Client: The target is a ParB/Sulfiredoxin domain-containing protein from the Parcubacteria group.

Target sequence: MPLDLSQFELVKPLTWEEVFEIWQSNEINEVHWEKYWKEKRFNSWYEWRKKYIEPIAALDKQWKLVKVVEPLKSVPNFHGGPYTGWDKNFYEGRDLPTFAEMKENPTAAGYLKNLPPETTILAWNTEIGVIVIEGMHRCAAITKASKDGVDLKFELYVAIADCSRSEIPDFREKK

Starting minibinder: PSEEELEEVYRLMNEFAAKNPVHFFELISLADAAEKMSDREFRALKKLLKRARSDPKARAEVQRLFRKAAEN

Folding the sequences together gives this model.
Amino acid sequence: MPLDLSQFELVKPLTWEEVFEIWQSNEINEVHWEKYWKEKRFNSWYEWRKKYIEPIAALDKQWKLVKVVEPLKSVPNFHGGPYTGWDKNFYEGRDLPTFAEMKENPTAAGYLKNLPPETTILAWNTEIGVIVIEGMHRCAAITKASKDGVDLKFELYVAIADCSRSEIPDFREKK
Amino acid sequence: PSEEELEEVYRLMNEFAAKNPVHFFELISLADAAEKMSDREFRALKKLLKRARSDPKARAEVQRLFRKAAEN
């Protein structure tokens, strides 16, 4: 295989509103997230998520939809996002490791059971690679399936925008 | 360019990338550049991508454009 072929196909440009709708759709239909933000006394999904959504929207980036040609090969090389819980529990001192490098998240297997025939995640395209914004558990699950040699039948899309590593919002707690 | 024009150029870029080495970052970067091109630049890119199907000089030039877009 001497030629280095692209791992992604361009699908279409996206407006921010379309990206927001993808993010909302991914989370609003999940019963455990609704229970979670209601227990935390938020009035809506948006109120719960706005601390992540608003800084990303404010960057005013140029979004597009891409299809991942071989998700089981590509997703292990995506990087985890800058989220406190993932950093503390799974990154083991690494700065935004790939899903292949990070510690296995034991709850990821449950996400494979509910994986629809096609699914879309959100990510940054950066000089260090793809950094996931939304879809962390799905990426962890896909990576575990890849490591275990499990063949999954699904299509993966990414709503993606170019962003430098230094520009991306860092949602991790100081210390 | 219109959404329909961009989708056509995206198909041509995907076609090129299926047959020639294009890194993921290069693909996205040139797609971003195409959205911002003047009408003249955009039409030139589309013609170049079509010529790249059969013309080695055009293929080399498309490769150069991918590399240049990725440098920014």

Consultant: All structures and binding outcomes here come from computed models of the interface, not from measurement.

Client: The opening round makes Y10S in the binder's first helix, P21N in the following loop and E35Y in the second helix. What do the old residues touch?

Consultant: That is unknown, as the starting design has no reliable placement on the target. The variant comes out behind in the prediction and is also unplaced, so contacts offer no explanation. The start remains the parent, the design we build on.

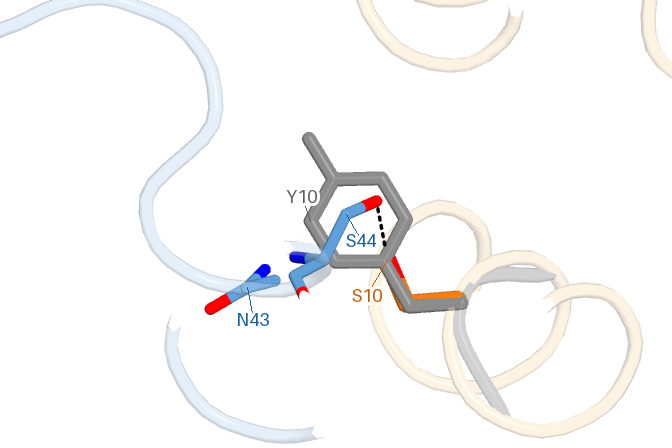
Y10S near target N43 and S44, with the old binder overlaid on the new pose; old side chains are gray, new ones orange and target residues blue. Each close-up shows one of several predicted models, with close polar atoms joined by dashes; only those that persist from model to model count as bonds in the text.

Client: What about S29W with E35H, both in the second helix?

Consultant: Neither old residue has known contacts. Predicted affinity is lower, and the larger rings bring no dependable docking. Both replacements are dropped.

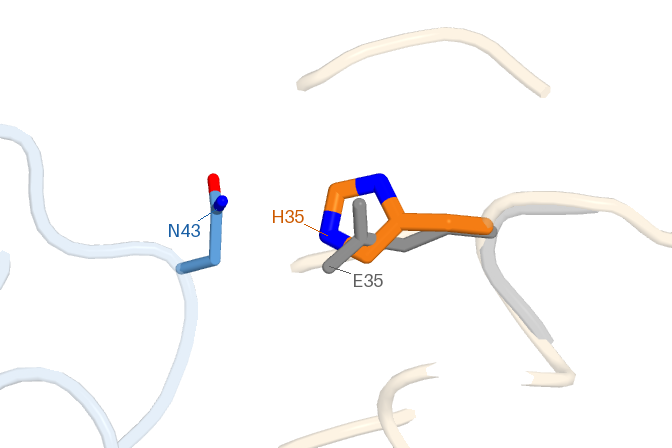
E35H near target N43, with the old binder overlaid on the new pose.

Client: And A31F alone, in that same unplaced helix?

Consultant: It falls behind in the prediction. The added aromatic surface yields no trustworthy pose, so the parent stays.

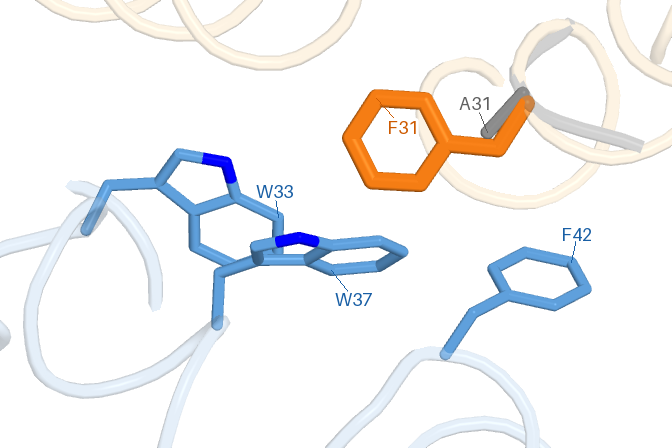
A31F near target W33, W37 and F42, with the old binder overlaid on the new pose.

Client: F24G removes a ring, also without known partners, from the start of that helix.

Consultant: This comes out ahead in the prediction and becomes the parent. The binder now docks, with G24 just grazing the target's S6 and F8. Since glycine offers so little contact, the phenylalanine may have been obstructing a close approach.

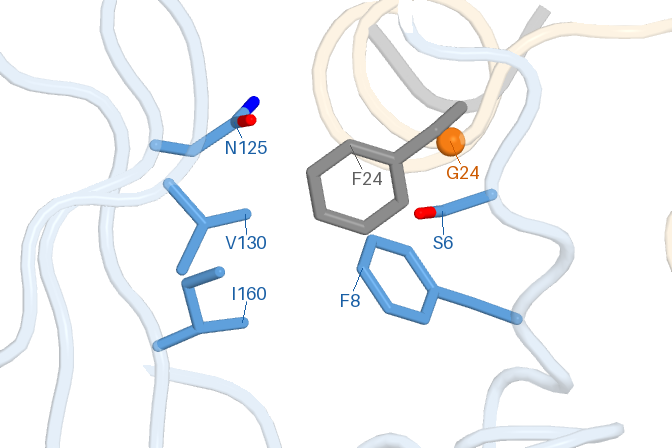
F24G with target S6, F8, N125, V130 and I160.

Client: Next is N14F, in the first helix. N14 rests against the target's E9 and L10 and hydrogen-bonds to the L10 backbone.

Consultant: Predicted affinity is far lower, so N14 stays. The model can no longer place the binder. An amide can pair with a strand's exposed backbone, whereas phenylalanine cannot and may also crowd it.

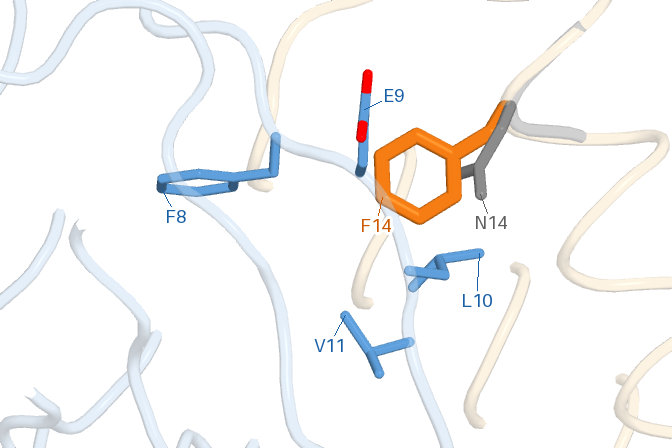
N14F overlaid on the parent's pose, with target F8, E9, L10 and V11.

Client: How does D32N fare? In the second helix, D32 hydrogen-bonds to the target's Q62 and forms a salt bridge with its K64, close to its D162.

Consultant: The prediction puts it ahead, and it is kept. N32 stays against Q62, bonding through its backbone, and hydrogen-bonds to both K64 and D162. The neutral amide probably turns repulsion between two acids into an attraction, outweighing the lost salt bridge.

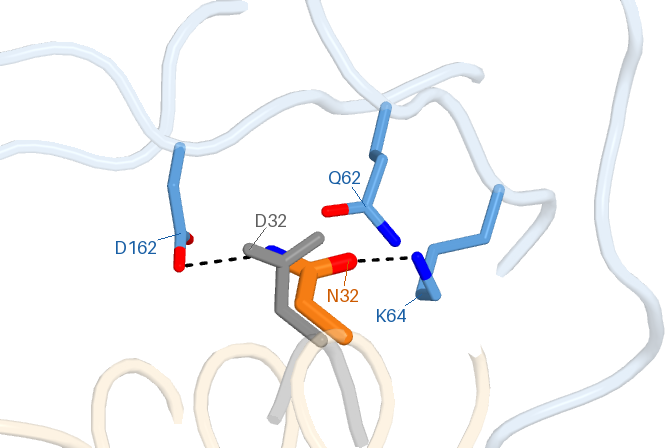
D32N with target Q62, K64 and D162.

Client: H23T changes a loop residue with no consistent target contact.

Consultant: Predicted affinity rises, and T23 joins the parent. It only brushes the target's S6, too little to explain the gain. Perhaps threonine suits the loop's shape better.

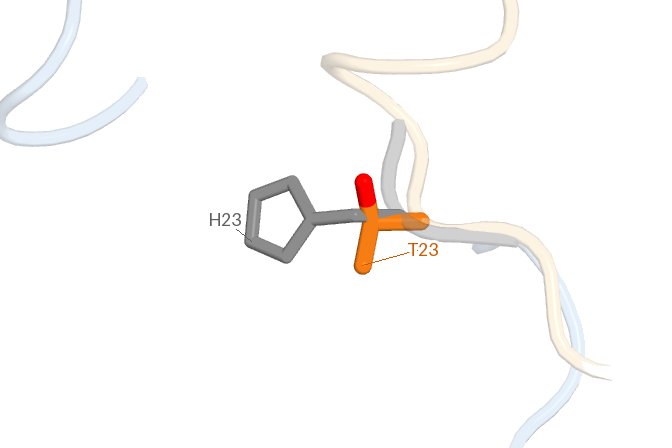
H23T, with no target residue close enough to draw.

Client: Now E7D, F25L and L27D together. Binder E7 lies against the target's K12, F25 against its N125, and L27 against its F8 and L10.

Consultant: They come out far behind in the prediction and are discarded. Reliable docking disappears. I suspect L27D, since burying a charge against hydrophobic side chains is costly, but the other replacements may contribute.

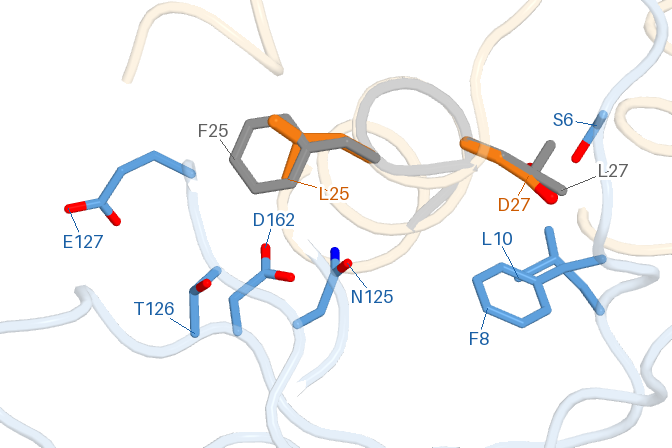
L27D and F25L overlaid on the parent's pose, with target S6, F8, L10, N125, T126, E127 and D162.

Client: What of L27E with A31V? L27 covers that F8 and L10 patch, and A31 sits against the target's L10 and K64.

Consultant: Predicted affinity drops steeply, leaving the parent unchanged. Again the pose is lost with an acid at 27, suggesting a need for hydrophobic character. Valine could also crowd the space at 31; this round cannot separate the two.

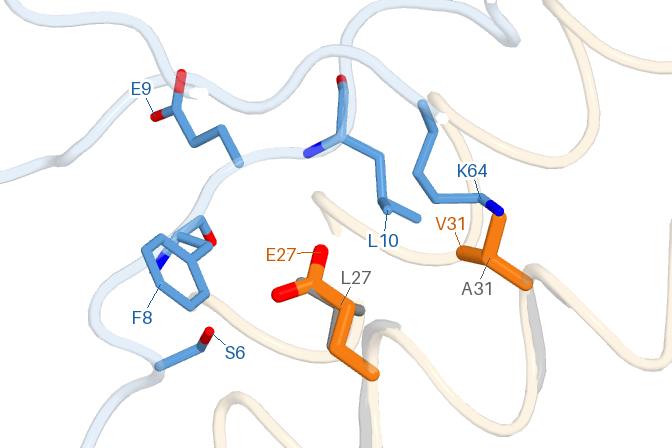
L27E and A31V overlaid on the parent's pose, with target S6, F8, E9, L10 and K64.

Client: Take E3K and K36R. Early in the first helix, E3 touches the target's P13; in the second, K36 lies along its Q62 and hydrogen-bonds to it.

Consultant: The pair comes out ahead in the prediction and carries forward. K3 keeps P13 and adds a salt bridge to the target's E18, R36 preserves the Q62 contacts, and binder I28 reaches target V66. The new charge pairing is a plausible cause, though neither replacement is tested alone.

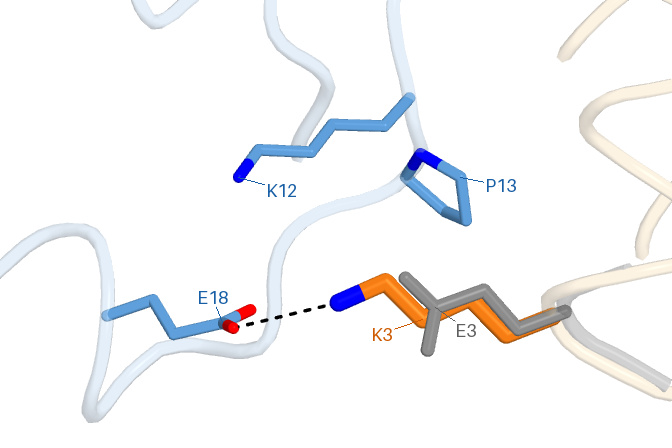
E3K with target K12, P13 and E18.

Client: Then L6W with F25S? Binder L6 contacts the target's P13, and F25 now spans its N125 and T126.

Consultant: That variant is far behind in the prediction and is set aside. W6 still meets P13, but S25 hardly reaches N125. Binder Y10 gains target V11, while K3 loses P13 and E18, and E7 loses K12. Tryptophan may displace the first helix, while serine probably leaves too little surface at 25.

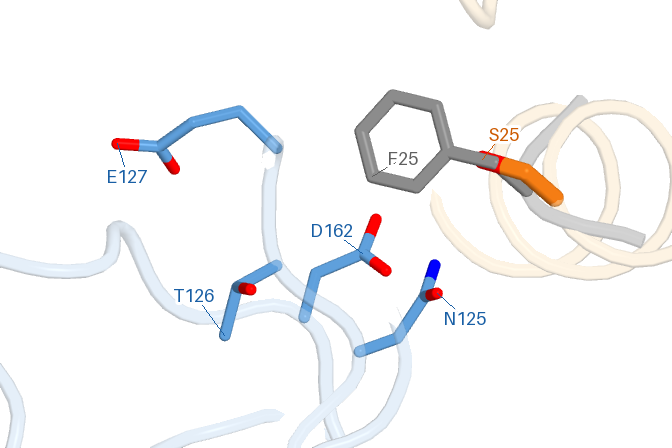
F25S with target N125, T126, E127 and D162.

Client: Consider K3E, G24P and F25H. K3 holds the target's P13 and E18, G24 skims its S6 and F8, and F25 leans on its N125 and T126.

Consultant: Predicted affinity is about level, so the parent stands. E3 loses the salt bridge and only grazes target K12, P24 settles against F8, and H25 hydrogen-bonds to D162. Binder Y10 gains target V11 and K64, I28 trades V66 for D162, and V22 loses its backbone bond to S6. Gains and losses may cancel; compact proline, at least, seems tolerable at 24.

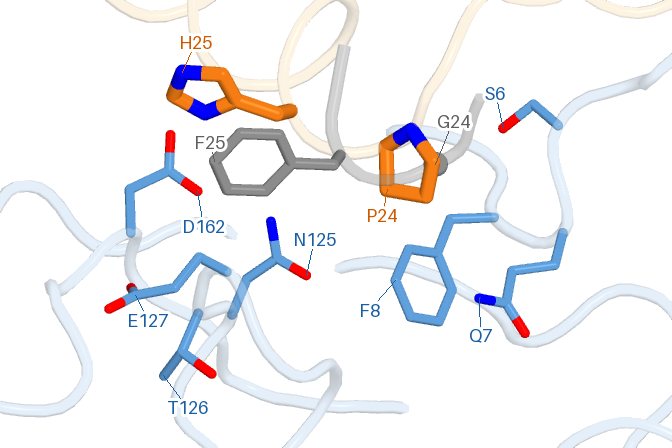
F25H and G24P with target S6, Q7, F8, N125, T126, E127 and D162.

Client: How about L6I, E7I and P21E? L6 touches the target's P13 and E7 its K12, while P21 has only glancing contact with its D4.

Consultant: Predicted affinity is higher, making this the parent. The isoleucines keep those partners, E21 lies against target L3 and D4 and hydrogen-bonds to the D4 backbone, and binder Y10 adds V11 and K64. Isoleucine may suit the hydrocarbon stem of K12, and glutamate may anchor the loop, but the credit cannot be divided.

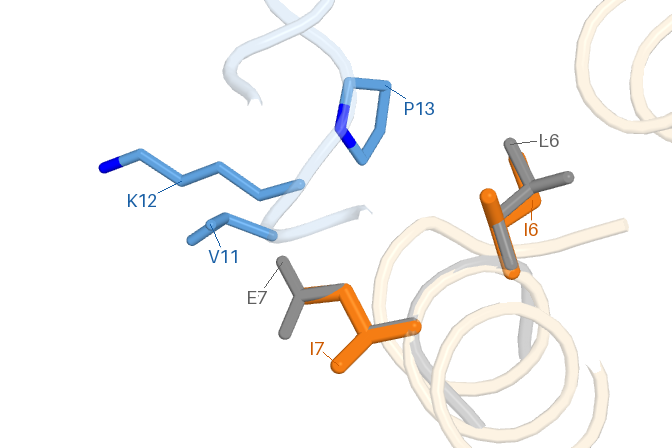
E7I and L6I with target V11, K12 and P13.

Client: R36L replaces the arginine that touches and hydrogen-bonds to the target's Q62.

Consultant: The prediction is essentially unchanged, and R36 stays. Leucine keeps the contact without the hydrogen bond, suggesting that bond adds little.

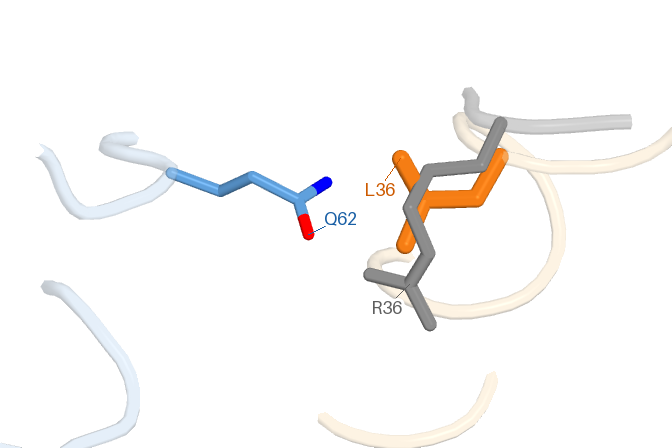
R36L with target Q62.

Client: And V22T, S29H and R36T? V22 bonds backbone to backbone with the target's S6, S29 brushes its D162, and R36 engages its Q62.

Consultant: They roughly tie with the parent in the prediction and are not adopted. T22 bonds to both the D4 and S6 backbones and H29 presses against D162, but T36 scarcely reaches Q62. Binder E21 loses its bond to D4, and I28 its contact with V66. The contacts seem rearranged for no net gain.

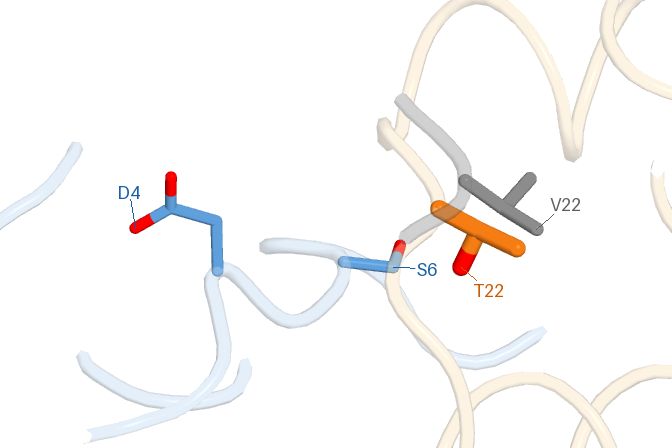
V22T with target D4 and S6.

Client: Which design is best overall, and what does this target want?

Consultant: The best carries E3K, L6I, E7I, P21E, H23T, F24G, D32N and K36R. It comes out far ahead of the start in the prediction, with a confidently modelled interface.

Final sequence: PSKEEIIEVYRLMNEFAAKNEVTGFELISLANAAERMSDREFRALKKLLKRARSDPKARAEVQRLFRKAAEN

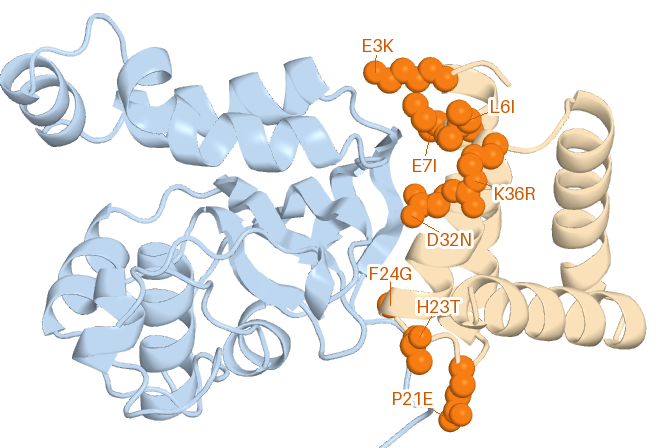
The final complex, with the target pale blue, the binder pale orange and side chains that differ from the start as orange spheres.

Consultant: The predictions favor a hydrophobic center, with binder Y10, M13, L27 and A31 around the target's L10, and I28 against its F8, V66 and I160. Single replacements support an amide at binder 14 for the L10 backbone, a neutral amide at 32 between target K64 and D162, glycine at 24 and threonine at 23.

Less certainly, they favor a ring at binder 25 near target N125, medium hydrophobic side chains at 6 and 7 against P13 and K12, and lysine at 3 facing E18. Binder E21 and V22 bond to the backbone of target D4 and S6, and E35 pairs with K64, while position 36 is permissive.

They disfavor phenylalanine at binder 14 or 24 and an acid at 32. Acids at 27, and tryptophan at 6 with serine at 25, also look best avoided, although that evidence comes only from combined replacements.